The target is a bacterial nucleoside 2-deoxyribosyltransferase.

Target sequence: MSVVNETGTKKLFLAGPFKSLVDAKTGCMQENEQRKLVQLISFFEARNYDVHNAHKREGWGKDFMTPDQCTAIDFEEIRACDQFVAFPGCPASPGTHIEIGWASAFGKPIVLLLEEGKEYAFLIRGLGQVANVTYIYYREEQDYLSELERMFAIP

Starting nanobody, numbered sequentially along the chain: QVQLVESGGRLVQTGGSLRLSCAASGDISRIVSTGWFRQAPGKEREFVAAIDLKGGSTYYADSVAGRFTISRDNAKNTVALQMNSLKPEDTAIYYCAANVRISSSRYKTYWGQGTQVTVSS

The predicted pose of the binder on its target:
Amino acid sequence: MSVVNETGTKKLFLAGPFKSLVDAKTGCMQENEQRKLVQLISFFEARNYDVHNAHKREGWGKDFMTPDQCTAIDFEEIRACDQFVAFPGCPASPGTHIEIGWASAFGKPIVLLLEEGKEYAFLIRGLGQVANVTYIYYREEQDYLSELERMFAIP
Amino acid sequence: QVQLVESGGRLVQTGGSLRLSCAASGDISRIVSTGWFRQAPGKEREFVAAIDLKGGSTYYADSVAGRFTISRDNAKNTVALQMNSLKPEDTAIYYCAANVRISSSRYKTYWGQGTQVTVSS
């Protein structure tokens, strides 16, 4: 079931590896990883999506949120989204994997962005058997941008 | 908008105790969590403790766990940090922070001005 706001905008949840001010072991977000997320946020906003992204929500590491707060918000935003898009991460992002599990259980259309030639968890590789998953393998950013352009036309 | 004012920072001896307080004012009904961070000279600001206001769950950095306790006084809209068994390594400017829900999908962290804690040998 799609949720459409007052402007007809569809909701999208964009997930990926995340570092938090509350988790002292995660440190600051890498510049390259931030750039990829910023590009995707802009990409989907240009296609009339309302993009929810925890990294942007937390000011790219400048704001804080507690585990209880993040969990509750992410669960509800994923439950309400029309499209879920994620980098599961290599090495694997445990938080993103939980979020992918929620999206799959809610029956959301899922796009997974996977580095070509890298190994991913068994349940990531097999998720398409039980969930609505599109796998995009990439070597360079243009690889997944080209596929996303085909899937998500500018209105 | 939310304003945060810290108080209670001072000089204390190693092994001593100190209680910091953070008073919130403004649009406080939208605060969803509060926390304490600290910054020692020449170091990055680091997490100390946080409390989620809905469930009351508390979180602590490993370096302070068992020594510091965060608590909330709902009647006064204040959050306190009780610091026991203080060490010279706890010397820092302590900042209160509050995370506020701006809209259905947007949150913002407000920071206090800081209060100096100095732990002497």

Every structure and binding outcome here is a prediction from a modeled interface, not a measurement.

Problem: Does changing T to M at position 109, in CDR3, improve on the starting nanobody, our first baseline?

Solution: No, it is predicted to bind more poorly. T109 rests against the target's D63 and F64, hydrogen-bonding to D63 and the F64 backbone. The variant cannot be placed reliably, perhaps because methionine is longer and has no hydroxyl.

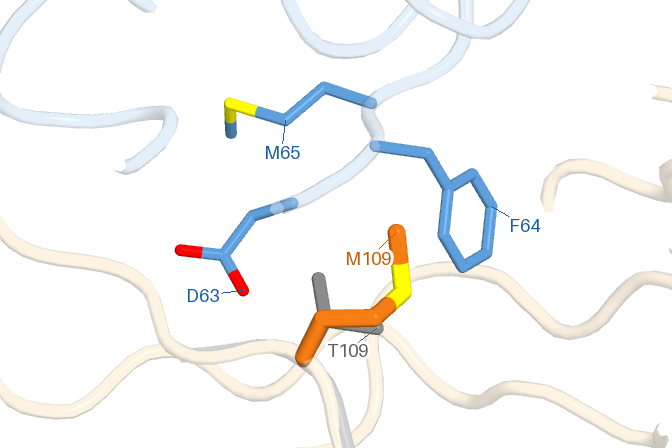
T (gray) to M (orange) at position 109, overlaid on the baseline pose, with target D63, F64 and M65 in blue. Here and below, any dashes link polar atoms that lie close in one sampled model; a bond that most other predictions lack is treated as absent in the text.

Problem: How does T to V at position 109 affect binding?

Solution: Negatively, the prediction says, and no dependable pose emerges. Valine has nearly threonine's shape, with a methyl replacing the hydroxyl, which suggests that the hydroxyl matters beside target D63 and F64.

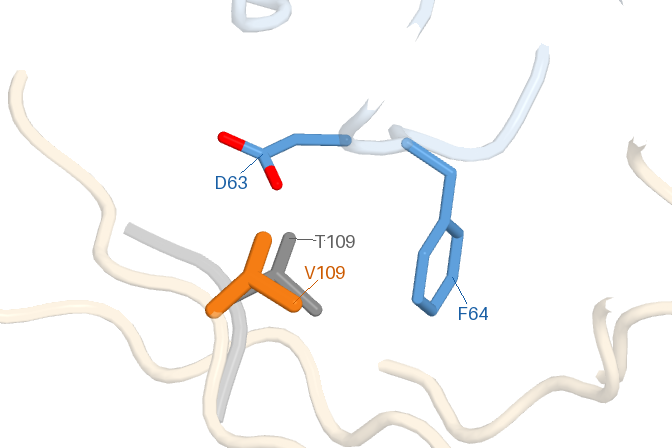
T to V at position 109, with target D63 and F64.

Problem: Is it likely to hurt if T goes to I at position 34 (CDR1) and S to G at position 104 (CDR3)?

Solution: No, predicted binding stays about the same. Either residue at 34 only grazes target F64. Position 104 loses its faint contact with target E77, while binder S105 gains a hydrogen bond to that glutamate. Neither change is kept.

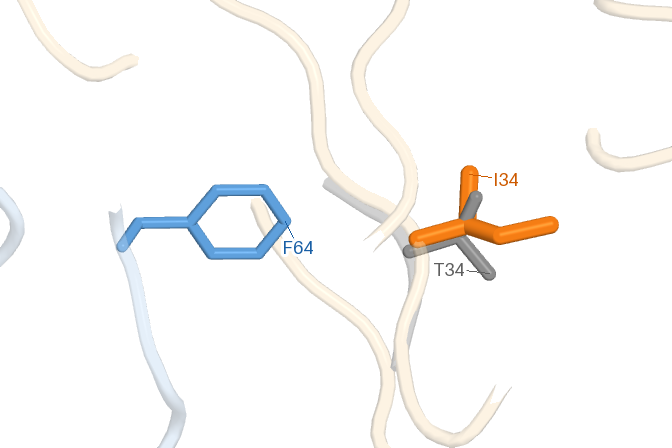
T to I at position 34, with target F64.

Problem: Does a binder with A to I at position 50 and I to Y at position 51, both in CDR2, beat the baseline?

Solution: No, it models as a poorer binder. A50 brushes target T66, and I51 makes no lasting contact. Larger side chains might crowd the interface or distort the loop, but the variant's placement is too uncertain to tell.

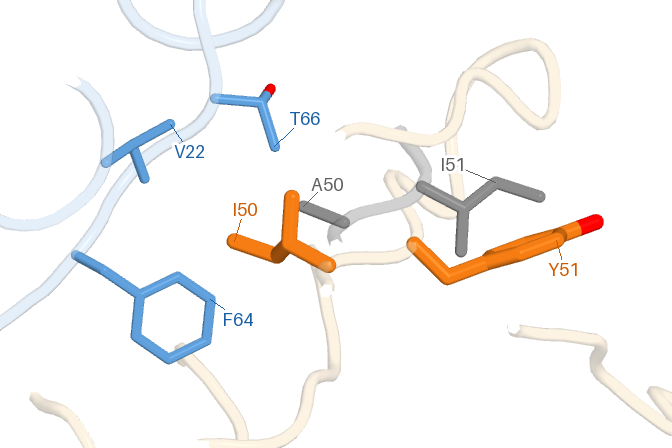
A to I at position 50 and I to Y at position 51, with target V22, F64 and T66.

Problem: What is the effect of A to G at position 97 with Y to R at position 107, both in CDR3?

Solution: Negative, as computed. A97 sits against target F64, and Y107 against target R57, M65 and I73. The new contacts are unresolved. Glycine may leave a gap, or arginine may repel R57.

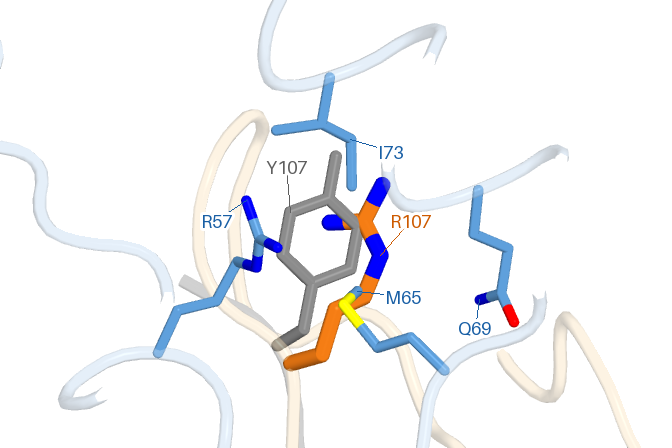
Y to R at position 107, with target R57, M65, Q69 and I73.

Problem: Would S to L at position 33 (CDR1) with S to H at position 105 (CDR3) harm the interaction?

Solution: Yes, it is expected to. S33 hydrogen-bonds to target Q69, while S105 skims target H52 and E77. No convincing complex results. Leucine may be too bulky, though histidine could also be responsible.

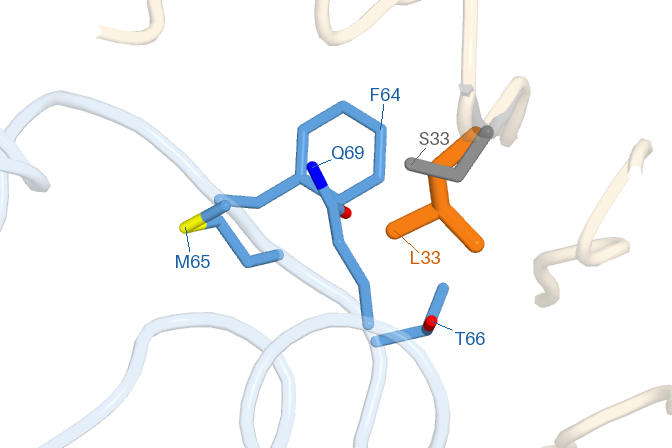
S to L at position 33, overlaid on the baseline pose, with target F64, M65, T66 and Q69.

Problem: Is the binder better with Y to R at position 59 (CDR2) and N to S at position 99 (CDR3)?

Solution: No, predicted binding is weaker. Y59 lies against target T66 and P67 and hydrogen-bonds to D68, while N99 bonds to the target's Q69 and F64 backbone. The variant has no trustworthy pose. Serine may be too short to bridge those partners, and the lost ring may matter too.

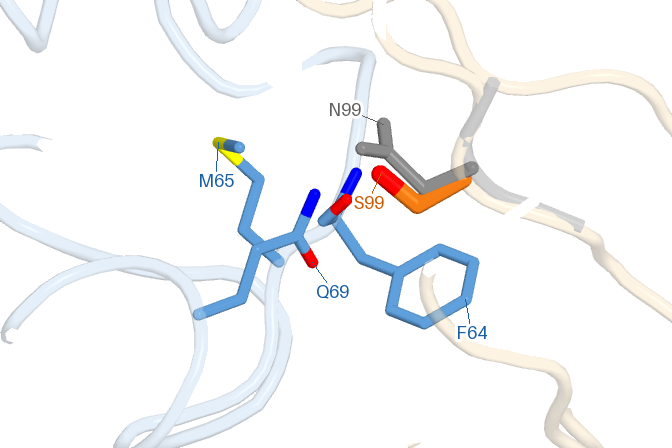
N to S at position 99, overlaid on the baseline pose, with target F64, M65 and Q69.

Problem: What effect does Y to R at position 59 have alongside Y to N at position 107?

Solution: A negative one, by prediction. This step removes the rings lying against target T66 and P67 and against target R57, M65 and I73. Lost packing is a plausible cause, although the replacements cannot be located with confidence.

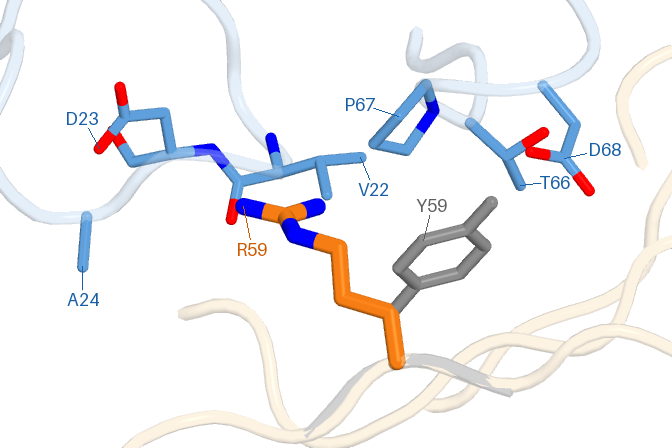
Y to R at position 59, overlaid on the baseline pose, with target residues including T66, P67 and D68.

Problem: Is Y to R at both positions 59 and 107 likely to hurt?

Solution: Yes, modeled binding suffers. Arginine at 59 could in principle pair with target D68, but no reliable pose supports that. Flexible, charged chains may be poor substitutes for flat rings at one or both sites.

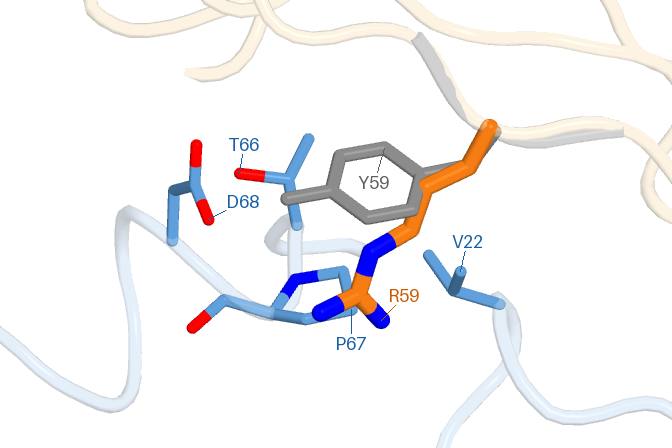
Y to R at position 59, overlaid on the baseline pose, with target V22, T66, P67 and D68.

Problem: Do Y to L at position 59 and S to N at position 105 make a better binder?

Solution: No, a poorer one is predicted, with its placement uncertain. Leucine is hydrophobic but lacks the hydroxyl that tyrosine offers target D68. That may explain the result, though the change near target E77 cannot be excluded.

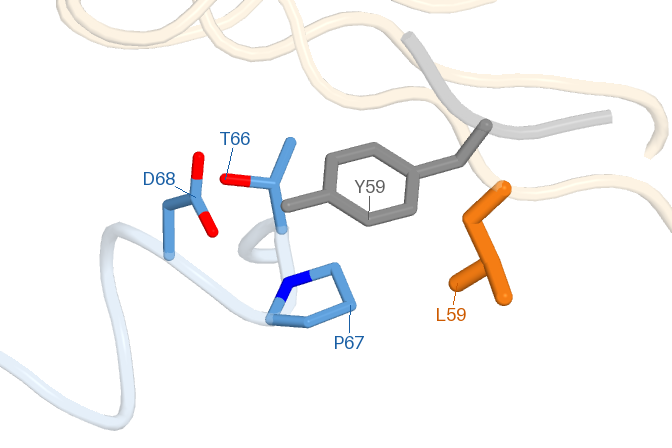
Y to L at position 59, with target T66, P67 and D68.

Problem: Briefly, what is the effect of D to L at position 52, in CDR2?

Solution: Negative, in the model. D52 sits near the like-charged target D68, yet hydrogen-bonds to target T66 and the Q69 backbone. Leucine removes the repulsion but cannot make those bonds, and no clear pose remains. The site seems to need polarity.

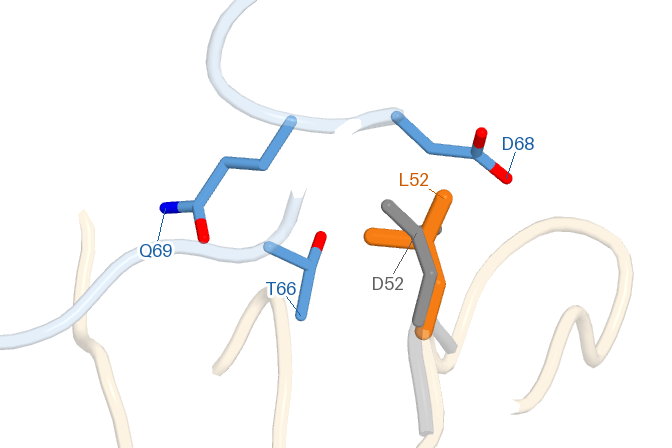
D to L at position 52, overlaid on the baseline pose, with target T66, D68 and Q69.

Problem: Would S to A at position 33 with D to N at position 52 hurt the interaction?

Solution: No, it is predicted to help, and both changes enter the baseline. N52 gives up aspartate's hydrogen bonds but forms one to target D68 and nestles against T66, plausibly turning repulsion into attraction. A33 trades a bond to target Q69 for packing against F64. Binder Y59 also settles against D68, while V32 loosens from Q69. Neither change can be credited alone.

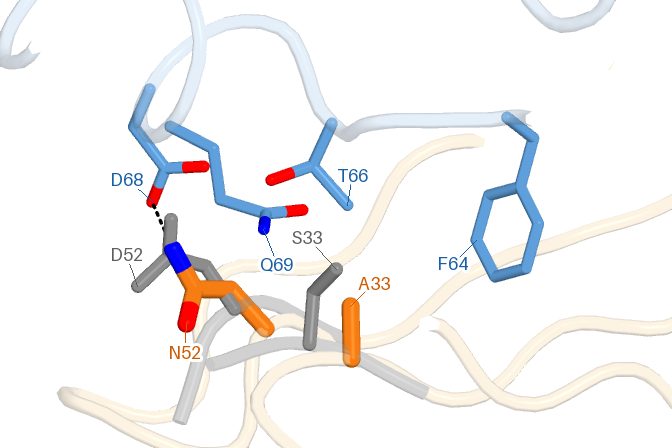
S to A at position 33 and D to N at position 52, with target F64, T66, D68 and Q69.

Problem: Is the version with N to Y at position 52 and Y to F at position 59 better than this baseline?

Solution: No, it is predicted to be far poorer. Both original side chains hydrogen-bond to target D68. The variant yields no credible pose, possibly because tyrosine is too large at 52 and phenylalanine lacks the hydroxyl at 59.

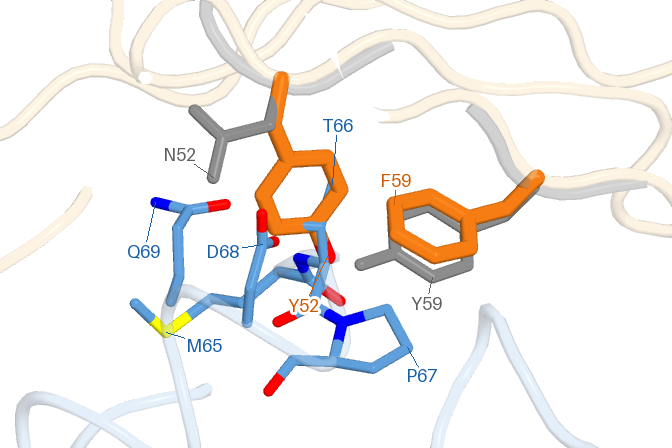
N to Y at position 52 and Y to F at position 59, overlaid on the baseline pose, with target M65 through Q69.

Problem: What is the effect of G to T at position 55 (CDR2) with T to S at position 109?

Solution: Positive, as computed, so both are carried forward. Where glycine had no stable contact, T55 hydrogen-bonds to target D68. S109 loses threonine's side-chain bond to target D63 and its packing against F64, but retains the backbone bond to D63 and the bond to F64's backbone. Unlike methionine and valine, serine preserves the hydroxyl. The new bond to D68 may drive the gain, but this step does not isolate it.

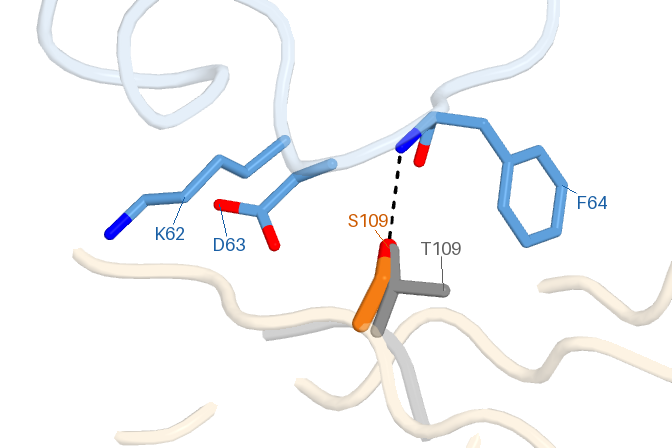
T to S at position 109, with target K62, D63 and F64.

Problem: Is V to G at position 32, in CDR1, likely to hurt?

Solution: No, it is expected to help, and it joins the baseline. Both residues merely brush target Q69, so local contacts do not explain the gain. Elsewhere, binder S105, Y107 and S109 gain packing against target E77, Q69 and F64 respectively, while A33 loses its packing with F64, and Y107 with R57. Glycine's flexibility may let the loops resettle.

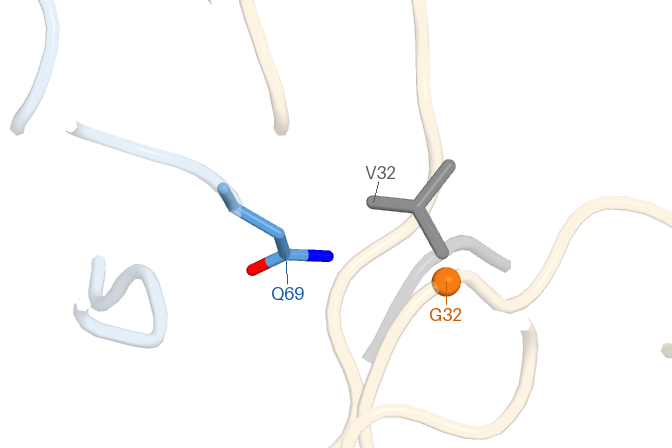
V to G at position 32, with target Q69.

The best design overall: QVQLVESGGRLVQTGGSLRLSCAASGDISRIGATGWFRQAPGKEREFVAAINLKTGSTYYADSVAGRFTISRDNAKNTVALQMNSLKPEDTAIYYCAANVRISSSRYKSYWGQGTQVTVSS

It carries V to G at position 32, S to A at 33, D to N at 52, G to T at 55 and T to S at 109. It is predicted to bind far better than the start, with moderate confidence in the modeled interface.

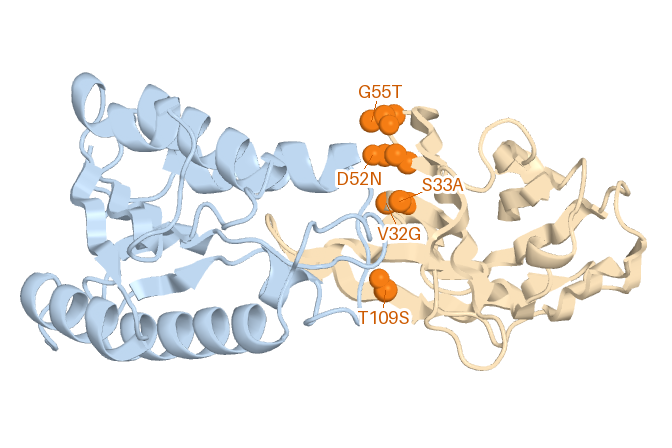
The final complex, with the target pale blue, the binder pale orange and the changed side chains as orange spheres.

The predictions favor a binder that surrounds target D68 with neutral hydrogen-bond donors: N52, T55, S57 and Y59. Around target F64, they favor packing from binder F37 and A97, an amide at 99 and a small hydroxyl-bearing residue at 109. Aromatic rings cover the flanks, with Y107 against target M65, Q69 and I73, F47 against target V22, and W111 against target L21. Small residues suit positions 32 and 33. The predictions discourage nonpolar residues at 109 and leucine at 52 and, less certainly because those changes came in pairs, negative charge at 52, added bulk at 33 or 50 through 52, and replacing Y59 or Y107.